# Tuning a minibinder against ribosomal protein uS8c

The target is uS8c, a protein of the small ribosomal subunit in the chloroplasts of seed plants. The site considered here spans several strands and their neighboring loops, mixing hydrophobic side chains with polar and often positively charged ones.

Target sequence: MDTIANLITSIRNAYIVDKKIVRVTATRTNENIGRILLQEGFIKSIREHKDGQKSFLIFTLKYRKKKEKRITLKRISKPGRKIYSDFPNMPKVLGGMGIAIVSTSRGIMTDREARQKKIGGEILCYVW

The starting minibinder has 77 residues: GGGVRVYLTPEENRRLYREFLRRYRPLLARVEREASEEAERRVFRAIMDSLSPEEVVHAIYQFSEFLEILKRRRAAQ

The two are predicted to dock like this:
């Protein structure tokens, strides 16, 4: 199961049908990625919702007049083909207007944070 | 699964950058003309949608360099 691919697909599908919210399973990975998206201003809000024994994350999406301003997420690393970068070669996305979400030995973080901490990692996805 | 590291030598970077400019000339010209964040996002999305993950990583470096050069040119005007 590729949790990140599922999250990206859920967000993409929500935009296609003009839904304002995305509901995903509350996993550590989804929570960490969601927090980065919120912190970086790509989504409006996150809240947790319990439904019986399961917890879910509810992301509120940002919508703009022009569709070009909707966020894009592209899955980079896949279970069968992982992509790594060290911190000197960690790229800036759109000159810094976008981000790379990176899995490192110190957790899931942005390319900027990874560069500051001088650590490399697996590039999970790009967001712009 | 297997892992892939992405590396760019100076020579490879120069070659890929030249090819990147040639391949995407019409789109990049729009970024130059419109001079807006919206145009940059739209062109970036168009370029990235057709690429494999490895190609995307390389394209990110090339587009970043293009934007940096463009920023310098505009600051000199």
């Amino acid at each position: 199961m590729d949790t990140i691919a599922n999250l990206i697909t859920s967000i993409r599908n929500a935009y296609i049908v003009d839904k304002k919210i995305v509901r995903v399973t509350a996993t550590r990975t989804n929570e960490n990625i969601g927090r980065i998206l919120l912190q970086e201003g790509f989504i409006k809000s996150i809240r947790e919702h319990k439904d019986g024994q399961k917890s879910f994350l509810i992301f509120t999406l940002k919508y703009r007049k022009k569709k070009e301003k909707r966020i894009t997420l592209k899955r980079i690393s896949k279970p069968g083909r992982k992509i790594y970068s060290d911190f000197p070669n960690m790229p800036k996305v759109l000159g810094g207007m976008g981000i790379a979400i990176v899995s490192t030995s110190r957790g899931i973080m942005t390319d900027r944070e990874a560069r500051q901490k001088k650590i490399g990692g697996e590039i999970l996805c790009y967001v712009w | 699964g297997g892992g892939v590291r992405v590396y760019l030598t100076p020579e490879e970077n120069r070659r890929l950058y030249r090819e990147f400019l040639r391949r995407y000339r019409p789109l990049l010209a729009r970024v130059e003309r419109e001079a807006s964040e919206e145009a940059e996002r739209r062109v970036f999305r168009a370029i990235m949608d057709s690429l494999s993950p490895e190609e995307v990583v390389h394209a990110i470096y090339q587009f970043s360099e293009f934007l940096e050069i463009l920023k310098r040119r505009r600051a000199a005007q």

All structures, and all verdicts on whether binding rises, falls or holds, are computed rather than measured. Each step makes a variant of the running best and is compared with it. Substitutions are always in the binder.

## The early loop and the hydrophobic patch

We begin with L8V, in the loop after the binder's first strand. The starting design has no reliable docked pose, so L8 has no assignable contacts. The predicted outcome for engagement of the target is an improvement, and L8V is carried forward. V8 makes no consistent contact with the target, so contacts do not explain the gain.

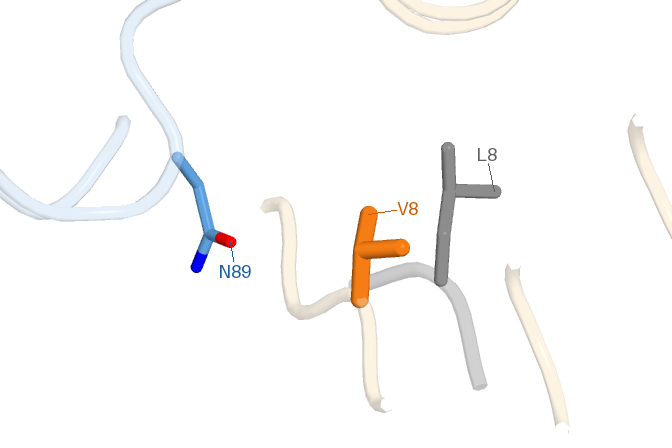
Binder substitution L8V near target N89, with the old side chain gray, the new one orange and target residues blue. In every panel, a dashed line is a polar contact in that particular model; the discussion ignores those that don't recur across predictions.

Next, I60V shortens a helix 3 side chain that rests against target V93 and Y126. The prediction is reduced binding. V60 keeps both partners and adds target P91, while binder F44 reaches target V93. A longer list of contacts need not mean a better fit.

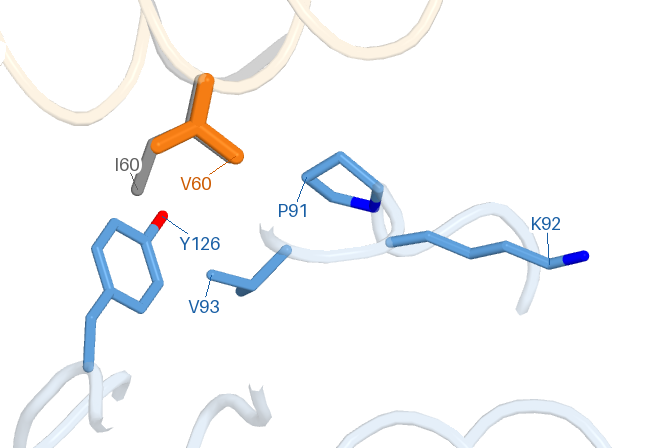
Binder substitution I60V with target P91, K92, V93 and Y126.

F44Y adds a hydroxyl to a helix 2 ring that lies against target L94 and W128. With this variant, the binder is expected to hold the target far more loosely. No dependable pose emerges. Plausibly, the hydroxyl is costly to bury among hydrophobic neighbors.

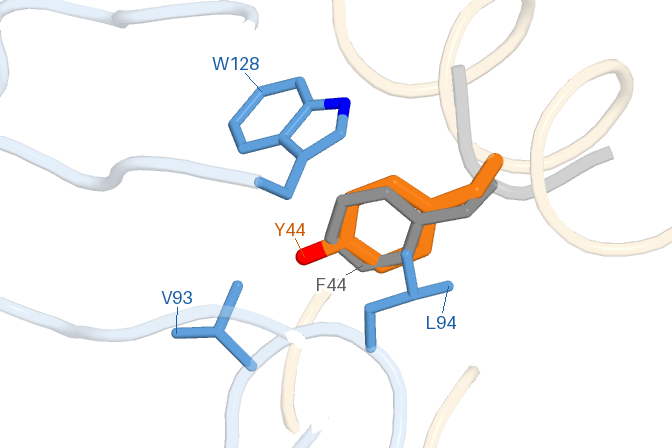
Binder substitution F44Y with target V93, L94 and W128.

I60L revisits the isoleucine touching target V93 and Y126, keeping its size but moving its branch. The computed outcome is a loss, and the pose becomes uncertain. Together with I60V, this suggests that hydrophobicity alone does not satisfy the position.

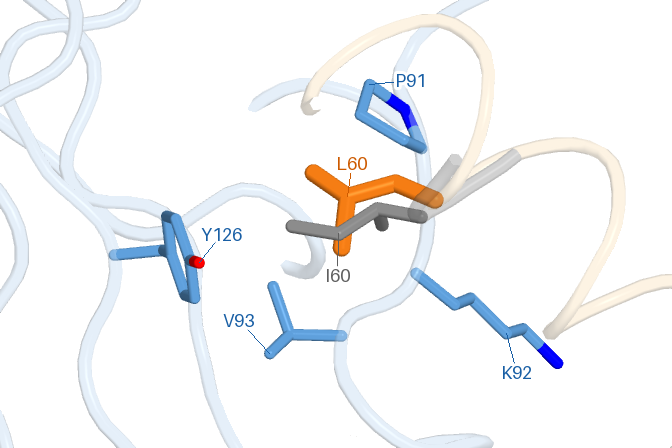
Binder substitution I60L with target P91, K92, V93 and Y126.

V56E puts an acid in helix 3, where valine meets target K74, I76 and Y126. The predicted call is sharply reduced binding. The variant cannot be placed reliably. Despite the nearby lysine, a longer, charged side chain probably fits poorly beside the isoleucine and tyrosine.

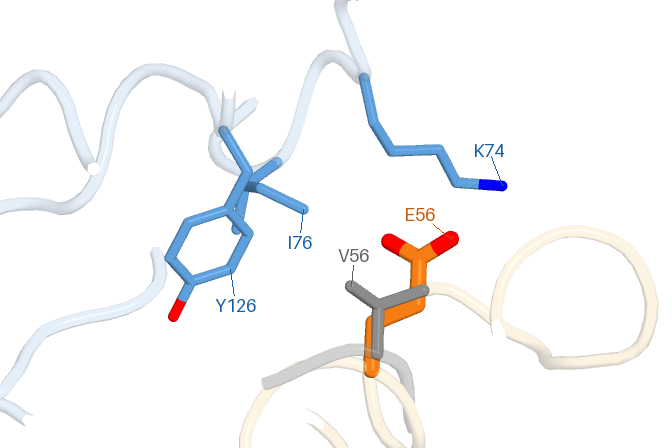
Binder substitution V56E, laid onto the earlier design's pose, with target K74, I76 and Y126.

F44I replaces the ring against target L94 and W128 with a branched aliphatic group. So changed, the binder is predicted to bind about as before, and F44 stays. I44 retains only L94. Binder V4, R41 and R45 gain contacts with target I83, M97 and W128, respectively, while binder R5, E37 and R41 lose theirs with target D86, M97 and L94. These shifts may cancel out, and nonpolar character seems to matter more here than aromaticity.

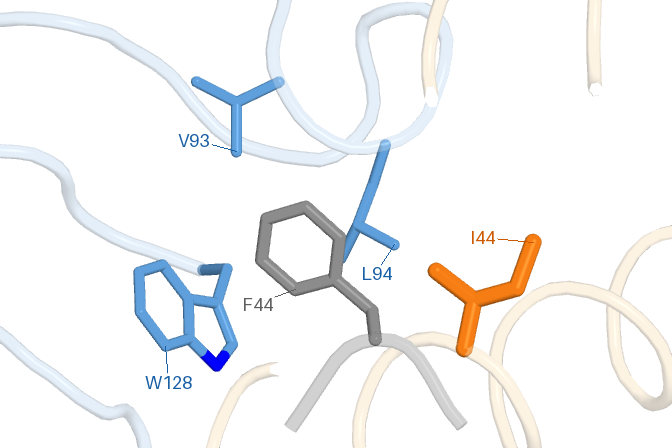
Binder substitution F44I with target V93, L94 and W128.

## The charged residues of helix 2

R41K exchanges one positive residue for another where arginine leans on target L94. The modelled result is a loss of binding. With no trustworthy pose to inspect, we can only infer that arginine's reach or flat tip offers something beyond charge.

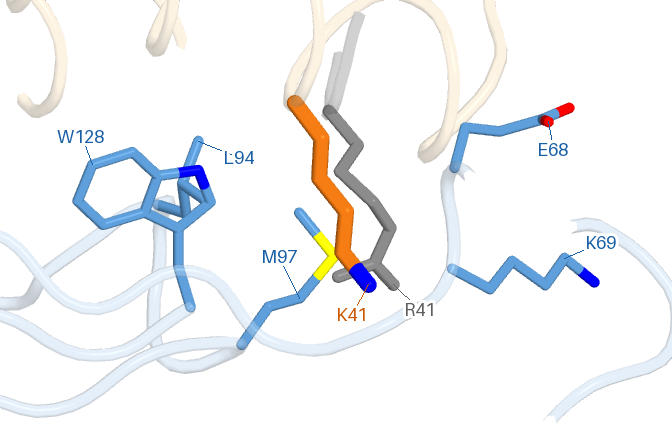
Binder substitution R41K with target E68, K69, L94, M97 and W128.

E37I makes a hydrophobic residue of the glutamate lying against target M97. The computation calls this a reduction in binding, and the pose is unresolved. Although methionine looks like a natural partner for isoleucine, this position may be exposed enough to prefer a flexible, polar side chain.

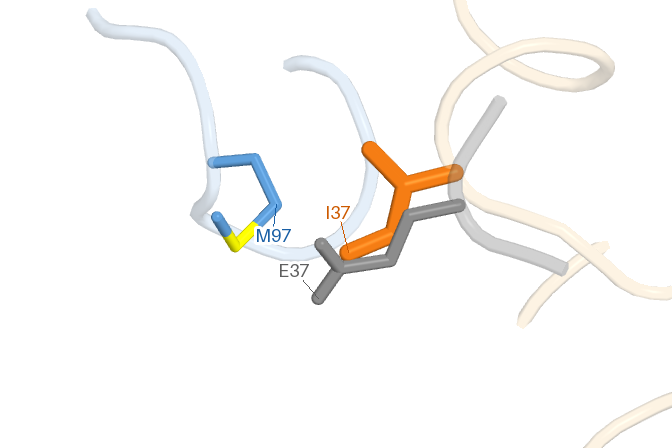
Binder substitution E37I with target M97.

R45T shortens an arginine that only grazes target T72 and W128. Once threonine is in place, the binder is predicted to bind more tightly, and R45T joins the running best. T45 hydrogen-bonds to target W128, and binder F44 gains contact with target V93. A compact polar group with a definite partner likely serves better than a long, loosely engaged one.

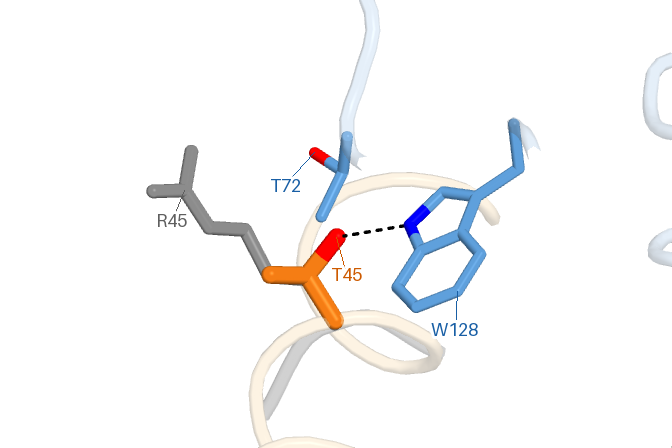
Binder substitution R45T with target T72 and W128.

## Around the target's I83–P91 stretch

V57M lengthens a helix 3 residue seated against target I123 and Y126. The predicted outcome is a loss. M57 keeps those neighbors and reaches target I83, while binder Y61 hydrogen-bonds to the backbone of target N89. These additions do not account for the result, though crowding is possible.

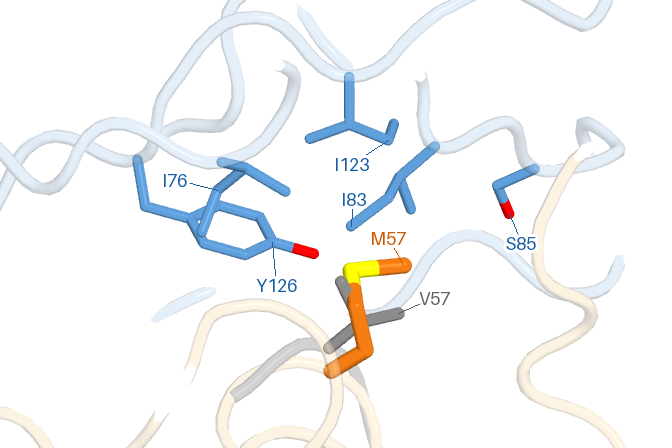
Binder substitution V57M with target I76, I83, S85, I123 and Y126.

Y7D replaces a loop tyrosine resting on target N89. The prediction is enhanced binding, so Y7D is kept. D7 fits against target S85 and D86, hydrogen-bonding to S85 and to the D86 backbone. Those bonds apparently outweigh the repulsion between two nearby acids.

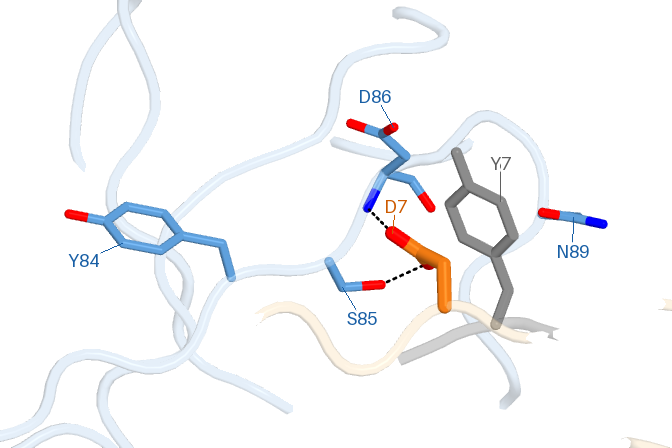
Binder substitution Y7D with target Y84, S85, D86 and N89.

V4E alters the binder's first strand, where valine touches target R81 and pairs, backbone to backbone, with target K82 and Y84. With this substitution, the binder is expected to bind much more loosely. E4 merely brushes Y84, and its backbone bonds are gone. Binder P53, E54 and V57 also lose target I76, I83 and I123, respectively, although binder V56 picks up target K74. Valine favors strand geometry, so it probably supports a pairing that also helps position helix 3.

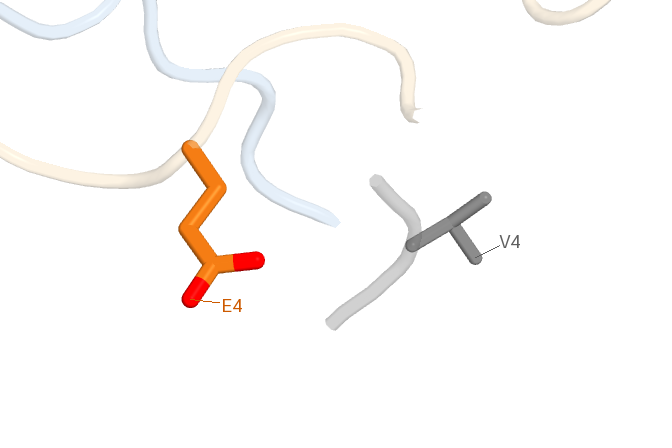
Binder substitution V4E, with the earlier binder laid onto the new pose and no target residues drawn.

## The contact face of helix 3

Y61R replaces a tyrosine lying against target P91. The computed outcome is an improvement, and this variant becomes the running best. R61 preserves the proline contact and hydrogen-bonds to the backbone of target N89, while binder V56 engages target K74. Arginine likely suits this spot because its stem can pack while its tip donates a hydrogen bond.

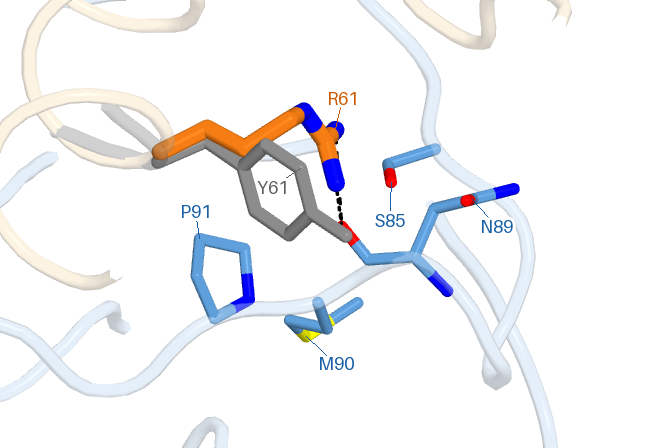
Binder substitution Y61R with target S85, N89, M90 and P91.

V56A+I60S shrinks two residues a helical turn apart. V56 touches target K74, I76 and Y126, and I60 touches target V93 and Y126. With the pair in place, predicted binding is tighter, and both are carried forward. A56 retains K74, while S60 retains Y126 and hydrogen-bonds to the backbone of target K92.

Elsewhere, binder V8 and M48 form backbone hydrogen bonds to target N89 and K74, respectively, and binder E40 meets target M97. Binder D7 sheds its close charge repulsion with target D86 but also a hydrogen bond to N89, and binder E38 loses a salt bridge to target K66. Smaller side chains may let the binder settle differently, but neither substitution can be credited alone.

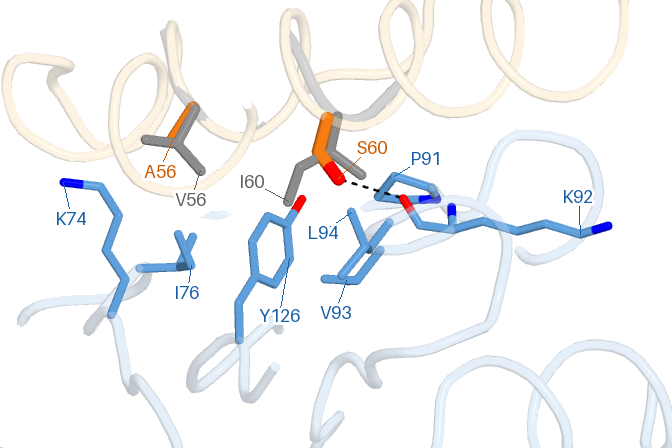
Binder substitutions V56A+I60S with target K74, I76, K92, V93 and Y126.

## The rim of the interface

G2Y adds a ring near the binder's N-terminus, where glycine skims target G80, R81 and K82. The predicted call is essentially no change, so G2 remains. Y2 lies against R81, hydrogen-bonds to it and pairs with the K82 backbone. The cost of ordering a flexible end may offset these contacts.

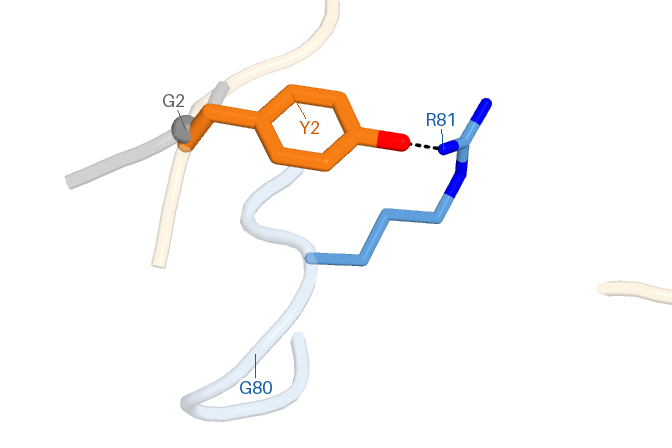
Binder substitution G2Y with target G80 and R81.

E38D shortens a helix 2 acid in marginal contact with target K69. The binder is expected to bind much as before, and E38 is retained. D38 is just as loosely engaged, while binder P53 gains target I83. Neither acid seems to contribute much.

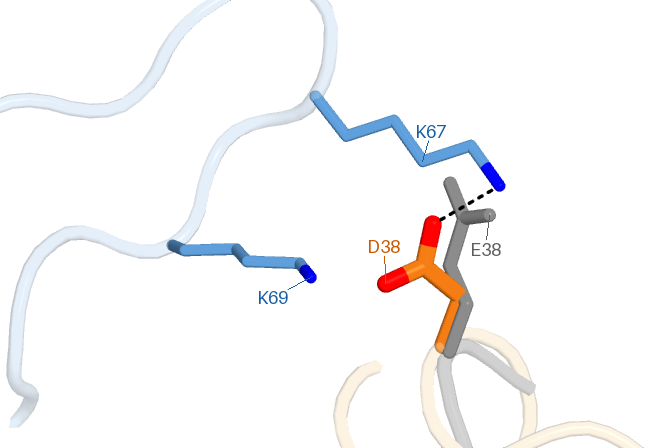
Binder substitution E38D with target K67 and K69.

## The whole interface

The best design overall carries Y7D+L8V+R45T+V56A+I60S+Y61R. It has a well-defined modelled interface and is predicted to bind far better than the start.

Final sequence: GGGVRVDVTPEENRRLYREFLRRYRPLLARVEREASEEAERRVFTAIMDSLSPEEAVHASRQFSEFLEILKRRRAAQ

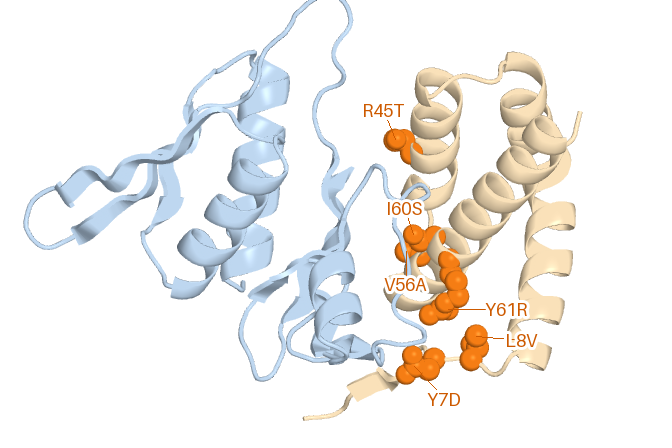
The final complex, with the target pale blue, the binder pale orange and side chains that differ from the start as orange spheres.

The predictions favor a binder that pairs its backbone with target K82 and Y84, using a strand-friendly valine at position 4, supported by V6. In the following loop, they favor a short hydrogen-bond acceptor at 7, facing target S85 and D86, and valine over leucine at 8.

On helix 2, they favor a nonpolar residue at 44 against target L94, threonine at 45 for target W128, arginine at 41 and glutamate at 37. On helix 3, they favor compact valine at 57, arginine at 61 to reach target N89, and alanine at 56 together with serine at 60, which bonds to the target K92 backbone.

The substitutions to avoid most are glutamate at binder position 4 or 56 and tyrosine at 44. Even conservative exchanges at 41, 57 and 60 carry a predicted cost, while those tried at 2 and 38 make little difference. Overall, the models prefer a preserved hydrophobic patch and strand pairing, surrounded by well-placed hydrogen bonds.